# Fitting a helical minibinder to a Stenotrophomonas protein

A phenylalanine stands out on a strand of the target, its flat, oily ring surrounded by a mix of small, polar and charged neighbours. It belongs to a C-type lysozyme inhibitor domain-containing protein from an unclassified Stenotrophomonas. The binder is a 66-residue miniprotein with three helices.

Target sequence: MNEQERKGSSLGWAMLFLPVLIAGCSFSPKAVLELKPSVARECDTPVETSVYWDVSPLGLKNATLEISDVGAPSKFWHAGDERGTAEAPAWARDGYTVTLLSANGVVLARRTLTTIACE

Starting binder: NDKEYEDYLQEEIFFESLASLAKSIIRDKGSPQYAINYLLIVAARNPDDKPLIRAIIRLLIILLSQ

That ring is the target's Phe76. The site spans the strand running from Lys75 to Gly80, further strand residues Ala63, Thr64 and Glu66, and the loop residues Lys61, Asn62, Asp81 and Ala103.

Every structure and every verdict on binding here comes from computation, with nothing measured. A script picks the mutations, and each variant is built on and compared with the best design so far, called the incumbent.

## The middle of helix 1 and an arginine on helix 2

What does Leu21→Lys do to the starting binder, which docks too uncertainly for any of its contacts to be assigned? The variant is a poorer predicted binder. Its placement is also unresolved, so contacts cannot explain the result, though a charge may be unwelcome at this spot on helix 1.

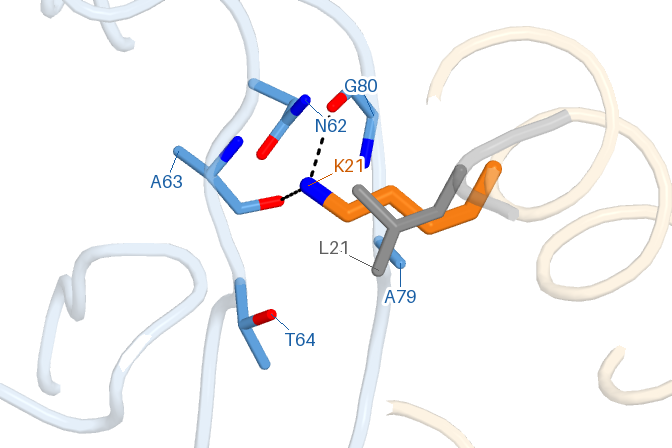
Leu21→Lys beside target Asn62, Ala63, Thr64, Ala79 and Gly80, with the old side chain in gray, the new one in orange and target residues in blue. Only one of the repeated predictions is pictured each time, with dashes for its possible hydrogen bonds; a bond that most other predictions lack is treated as absent in the text.

How about Ser17→Tyr/Ser20→Arg/Ser24→Trp, which enlarges three helix 1 serines with no known partners? Predicted binding is weaker. The aromatic rings and the arginine bring no reliable docking, and their separate effects cannot be told apart.

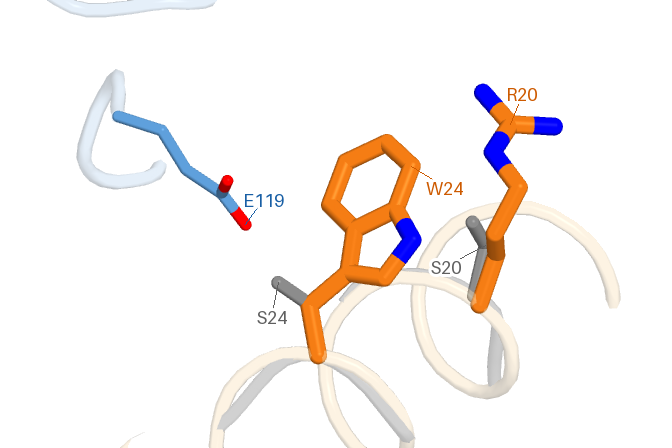
Ser24→Trp and Ser20→Arg with target Glu119, the old binder overlaid on the new pose.

Does Ser20→Lys alone, at one of those same serines, make a difference? Predicted affinity stays about level, and the starting design remains the incumbent. The binder still has no settled position, so the lysine has no identifiable partner.

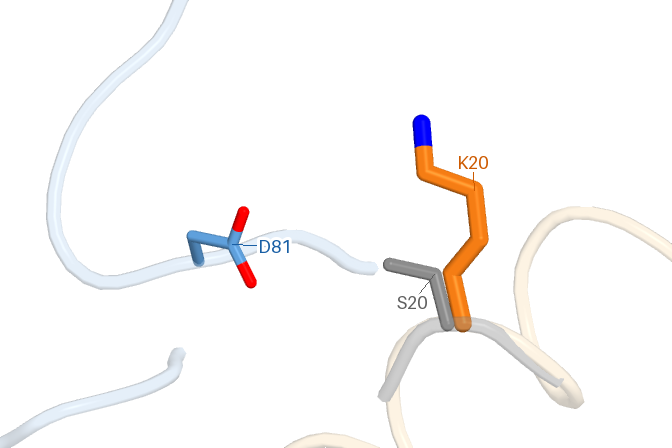
Ser20→Lys shown with target Asp81.

On helix 2, where Arg45 likewise has no assignable contact, what comes of Arg45→Lys? The variant scores about the same and is not kept. The lysine forms a modelled salt bridge with target Glu66, but arginine offers the same positive charge, which may be why little changes.

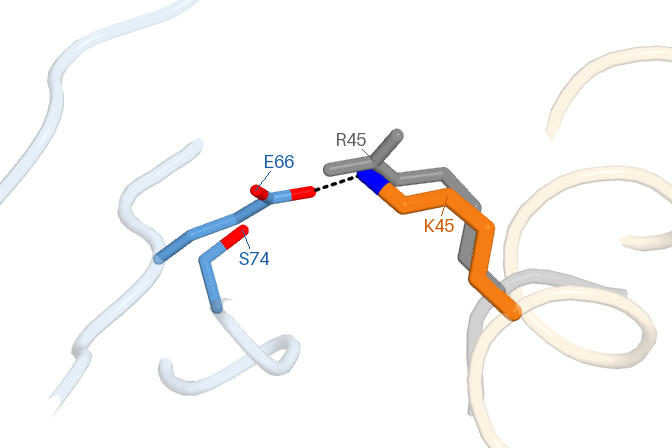
Arg45→Lys shown with target Glu66 and Ser74.

Back at the binder's Leu21, still without a known partner, what follows from Leu21→Ser? The modelled interface improves greatly, and this variant becomes the incumbent. The binder now takes a definite position, with Ser21 just grazing target Asn62, Ala79 and Gly80. Such light contact suggests that the gain comes from removing leucine, whose branched tip may fit this patch badly.

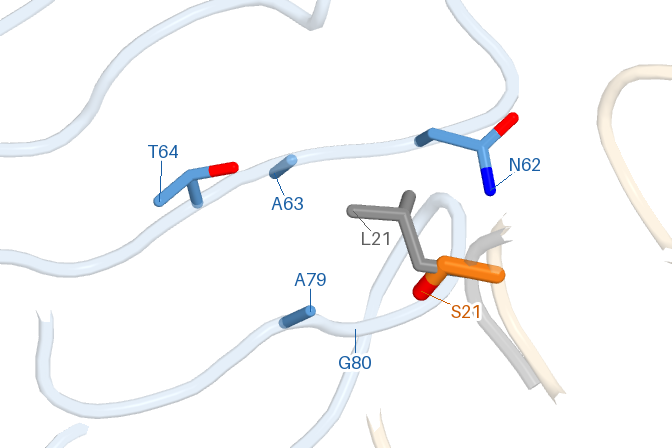
Leu21→Ser facing target Asn62, Ala63, Thr64, Ala79 and Gly80.

## Helix 1 and the loops at Lys61 and Asp81

In the new incumbent, Ser20 has no lasting contact with the target, so how does Ser20→Lys fare in this setting? Predicted affinity decreases. The lysine only brushes target Asp81, perhaps too loosely to repay the cost of restraining a long, flexible side chain.

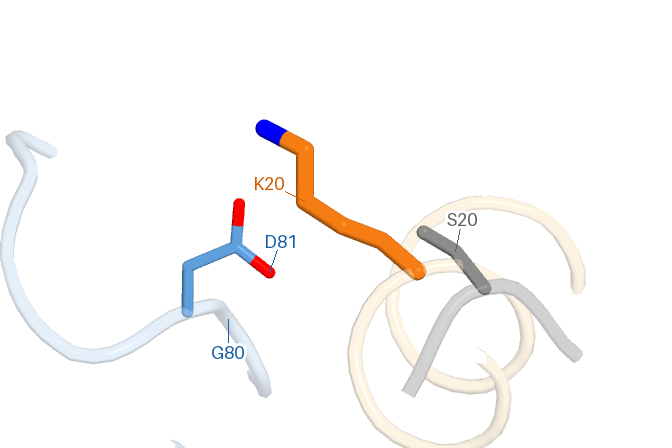
Ser20→Lys next to target Gly80 and Asp81.

The binder's Ala22 also lacks a regular target partner. What happens with Ala22→Ile? Predicted binding is far weaker, and the docking becomes uncertain. No lost side-chain contact accounts for this, but bulky, branched isoleucine could disturb the way the binder's own helices fit together.

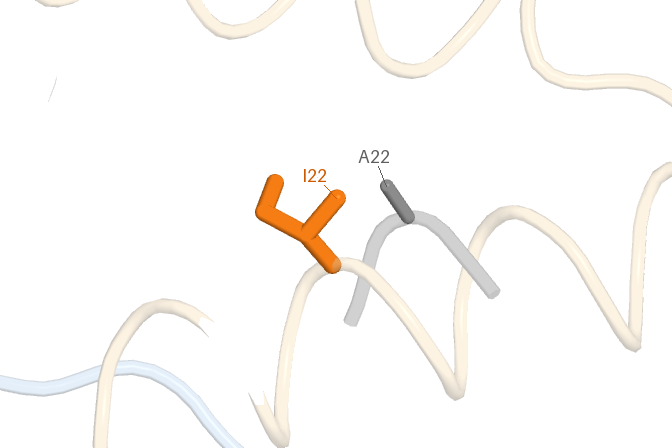
Ala22→Ile, with no target residue near enough to draw.

Further along helix 1, Asp28 rests against target Lys61. What does Asp28→Phe make of that pairing? The variant scores below the incumbent. The ring still lies against Lys61, while binder Ser17 trades its hydrogen bond to the backbone of target Ala79 for simple packing, and Ser21 gains one to the backbone of target Gly80. Losing a negative charge beside the lysine may contribute, as may this rearrangement.

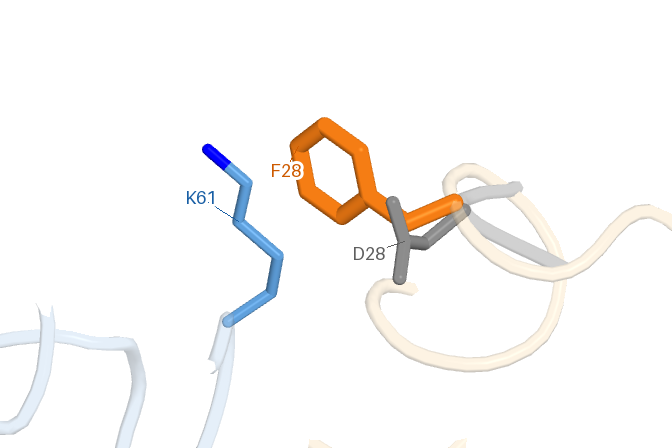
Asp28→Phe alongside target Lys61.

What about Asp7→Glu/Ser20→Lys/Asp28→Glu, where only Asp28, against target Lys61, starts with a steady contact? The modelled interface deteriorates. Glu7 finds no partner, Glu28 stays on Lys61, and Lys20 makes a salt bridge with target Asp81. The cause is not isolated, but a new salt bridge evidently does not guarantee a better prediction.

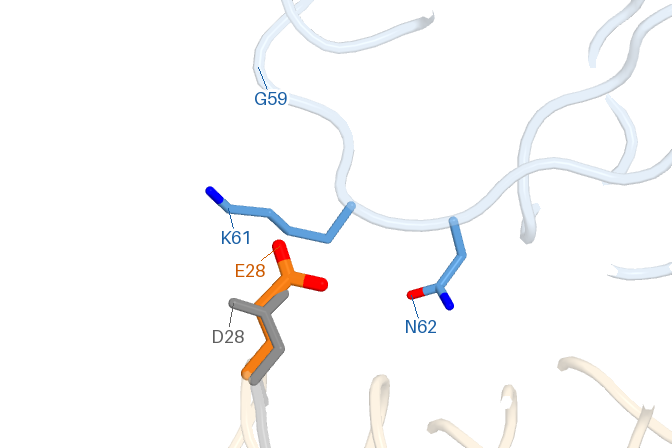
Asp28→Glu with target Gly59, Lys61 and Asn62.

## Around Phe76 and the neighbouring strand

Leu52, on the binder's helix 3, leans on target Phe76. How does its isomer do in Leu52→Ile? It makes a poorer predicted binder. Ile52 still meets the ring, so the difference probably lies in shape: isoleucine branches closer to the backbone and presents a different surface.

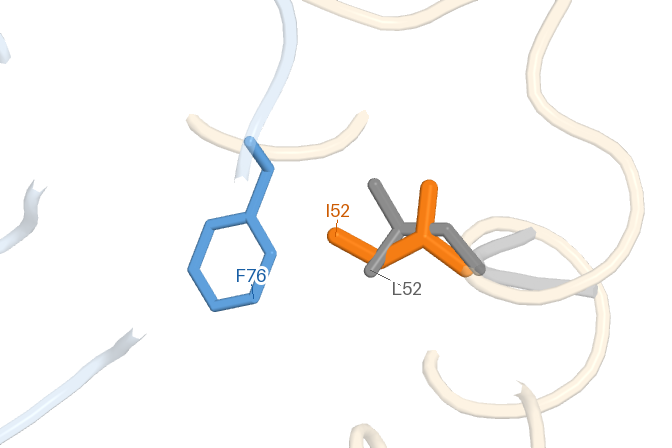
Leu52→Ile beside target Phe76.

From helix 1, Leu18 presses on the same ring. What is the effect of Leu18→Tyr? Predicted affinity decreases sharply, and the binder can no longer be placed with confidence. Aromatic rings often pair well, but a space suited to leucine may have no room for tyrosine and no partner for its hydroxyl.

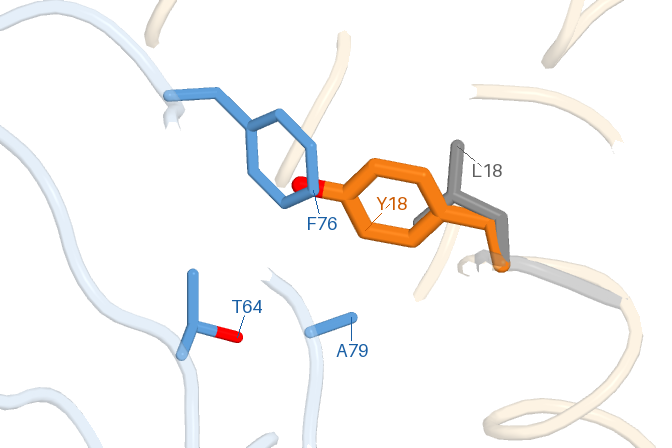
Leu18→Tyr overlaid on the earlier design's pose, with target Thr64, Phe76 and Ala79.

Binder Ile25 sits against target Asn62, Tyr38 hydrogen-bonds to target Thr64 and covers Ala103, and Arg45 forms a salt bridge with target Glu66 while touching Leu101. What does Ile25→Thr/Tyr38→Leu/Arg45→Lys do to this spread of contacts? The variant scores far below the incumbent and has no dependable docking. Leucine cannot supply tyrosine's hydrogen bond, which is one plausible cause, although any of the three mutations could share the blame.

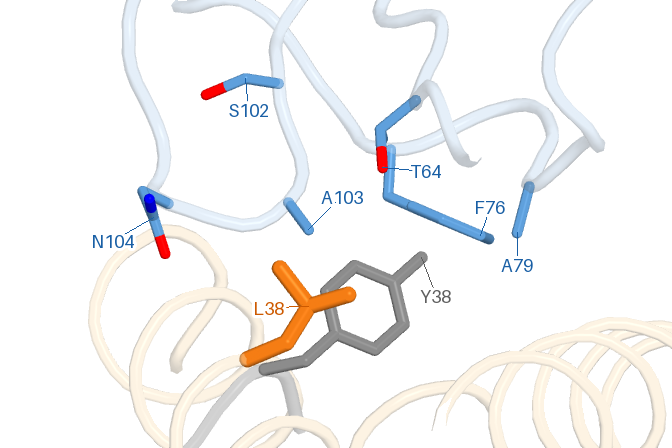
Tyr38→Leu overlaid on the earlier design's pose, with target residues including Thr64, Phe76 and Ala103.

The binder's Phe14 is another neighbour of target Phe76. How does Phe14→Leu compare? Predicted binding is weaker. Leucine keeps the contact, but it likely covers the target's ring less fully than a second broad aromatic ring does.

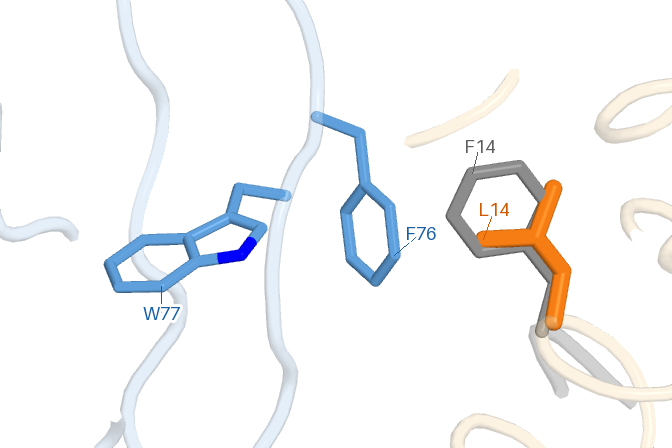
Phe14→Leu near target Phe76 and Trp77.

In a binder loop, Asn46 both nestles against target Phe76 and hydrogen-bonds to its backbone. What results from Asn46→Leu, a nonpolar replacement of similar size? The modelled interface deteriorates badly, leaving the binder's position in doubt. A leucine side chain cannot form that hydrogen bond, which suggests that the asparagine helps fix the binder along the strand.

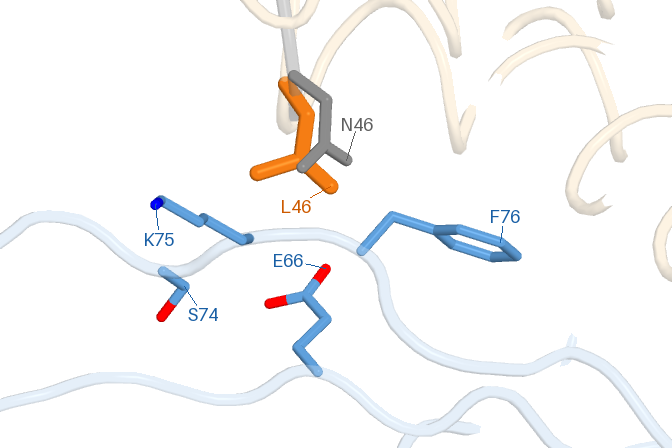
Asn46→Leu with target Glu66, Ser74, Lys75 and Phe76.

What of Ser21→Thr/Val42→Tyr/Asn46→Ile, which alters the serine grazing target Asn62, Ala79 and Gly80 along with two residues lying on Phe76? This is a much poorer predicted binder, with no trustworthy placement. Isoleucine again removes the asparagine's hydrogen bond, and tyrosine may crowd the space that valine filled, but the three effects are entangled.

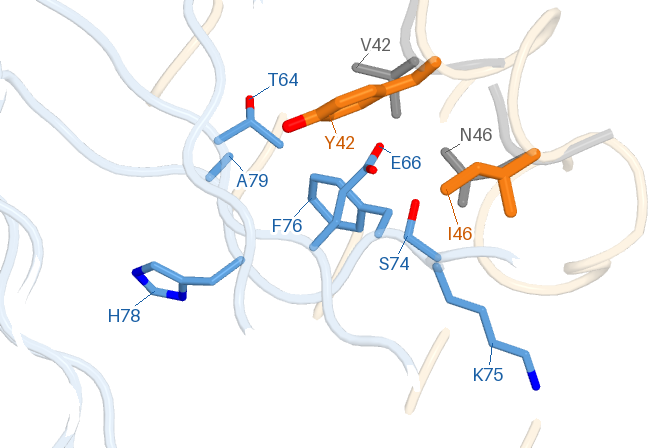
Val42→Tyr and Asn46→Ile overlaid on the earlier design's pose, with target residues including Thr64, Glu66, Lys75 and Phe76.

Returning to the helix 3 leucine on target Phe76, what does Leu52→Tyr bring? Predicted affinity decreases steeply, and no clear docking remains. As at binder position 18, tyrosine is probably too large or too polar for a place that leucine fills well.

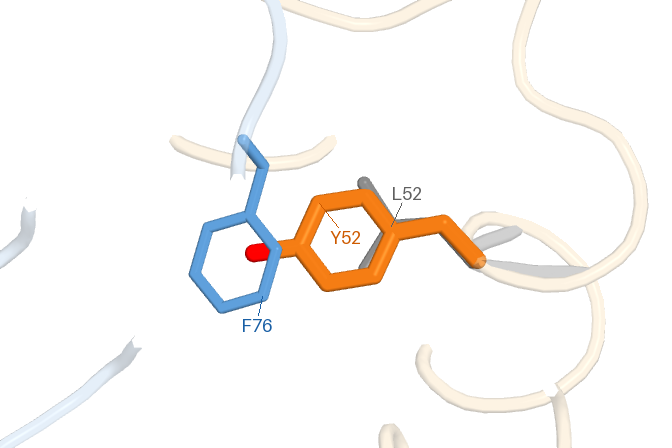
Leu52→Tyr and target Phe76, with the variant superimposed on the earlier design's pose.

## The face from Asn62 to Trp77

Binder Ile13 and Ala19 have no persistent target contacts, and Ser21 only skims target Asn62, Ala79 and Gly80. How does Ile13→Arg/Ala19→Ser/Ser21→Met turn out? Predicted binding is far stronger, and all three mutations pass into the new incumbent.

Arg13 hydrogen-bonds to the backbone of target Trp77, Ser19 has no steady partner, and Met21 settles against target Asn62, Ala63, Ala79 and Ala103. Binder Ser24 gains a hydrogen bond to the backbone of target Lys61. Meanwhile, binder Ile25, Ile41 and Arg45 give up their packing on target Asn62, Asn104 and Leu101, respectively. Unbranched, flexible methionine plausibly fills an alanine-lined patch that suited neither branched leucine nor charged lysine, though its share of the gain cannot be separated from the others'.

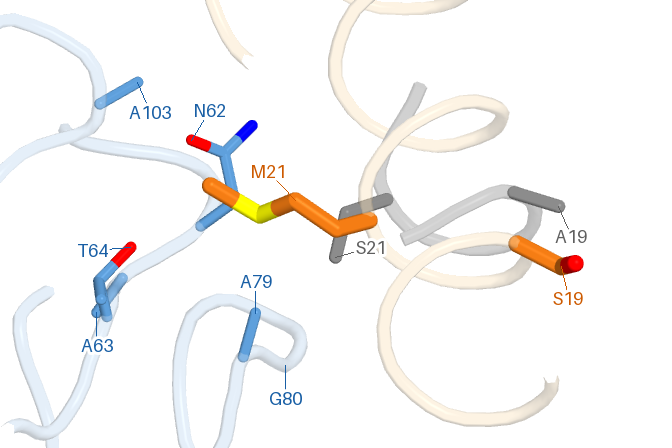
Ser21→Met and Ala19→Ser with target Asn62, Ala63, Thr64, Ala79, Gly80 and Ala103.

Now binder Ser20 lightly touches target Asp81, Ile25 brushes target Asn62 and Ala103, and Arg45 keeps its salt bridge to target Glu66. Where does Ser20→Thr/Ile25→Ser/Arg45→Asn land? It scores far below the incumbent. Thr20 and Ser25 make only glancing contact with Asp81 and Asn62, and Asn45 has no stable partner.

Elsewhere, binder Met21 slips off target Ala63 and Ser24 loses a hydrogen bond to target Asn62, while Ser17 and Tyr34 gain packing on target His78 and Ala103. The missing salt bridge is a reasonable suspect, but a shift in how helix 1 sits could matter too.

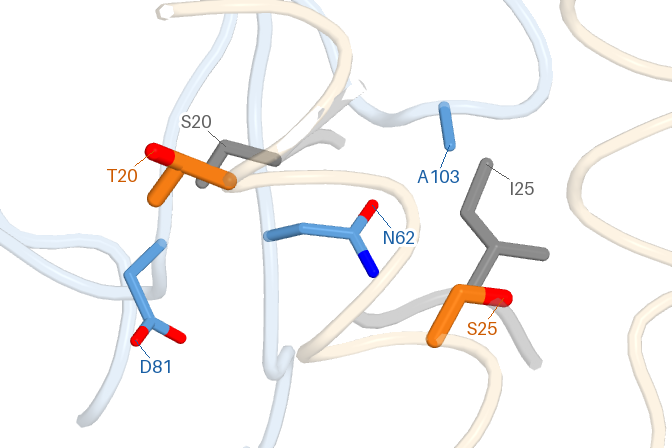
Ser20→Thr and Ile25→Ser with target Asn62, Asp81 and Ala103.

With binder Leu52 still resting on target Phe76, what does Leu52→His change? The modelled interface deteriorates. Histidine keeps touching the ring, but binder Val42 loses its hold there. New packing of binder Ile41, Arg45 and Asn46 on target Asn104, Leu101 and Lys75, respectively, does not compensate. A flat, polar side chain seems to complete this oily cluster less well than leucine.

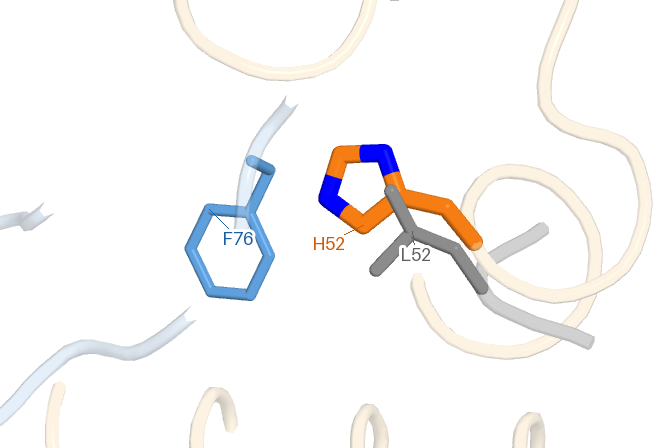
Leu52→His beside target Phe76.

## The whole interface

The best design overall is the Ile13→Arg/Ala19→Ser/Ser21→Met variant, whose methionine replaces the original leucine by way of serine. It is a far better predicted binder than the start, and its interface is modelled with confidence.

Final binder: NDKEYEDYLQEERFFESLSSMAKSIIRDKGSPQYAINYLLIVAARNPDDKPLIRAIIRLLIILLSQ

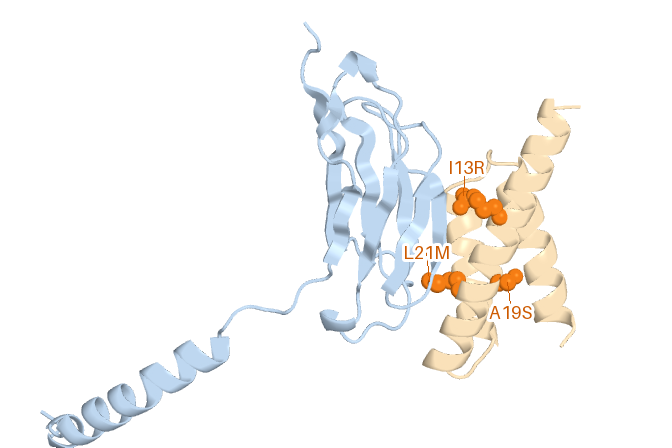
The final complex, with the target in pale blue, the binder in pale orange and the side chains that differ from the start as orange spheres.

The predictions favor a closely fitted nonpolar cradle for target Phe76, built from binder Phe14, Leu18, Val42 and Leu52. Shape matters here: phenylalanine is preferred to leucine at 14, and leucine to isoleucine, histidine or tyrosine at 52. Beside the cradle, they favor asparagine at 46, where it can hydrogen-bond to the backbone of Phe76.

At binder position 21, facing target Asn62 and the nearby alanines, serine is clearly preferred to leucine, and the best design uses flexible methionine, introduced together with Arg13 and Ser19. Polar side chains border these packed areas. Binder Arg13, Ser17 and Ser24 hydrogen-bond to the target backbone at Trp77, Ala79 and Lys61, and Tyr38 bonds to target Thr64. Charges are matched too, with binder Arg27 and Arg45 bridging to target Asp81 and Glu66, and Asp28 lying against target Lys61. Several of these roles rest on the modelled structure and were never isolated by a single mutation.

The predictions argue against tyrosine at binder positions 18 or 52, a nonpolar replacement for Asn46, isoleucine at 22, phenylalanine at 28 and lysine at 20 or 21. They favor side chains that fit the available space while preserving hydrogen bonds to the target's backbone.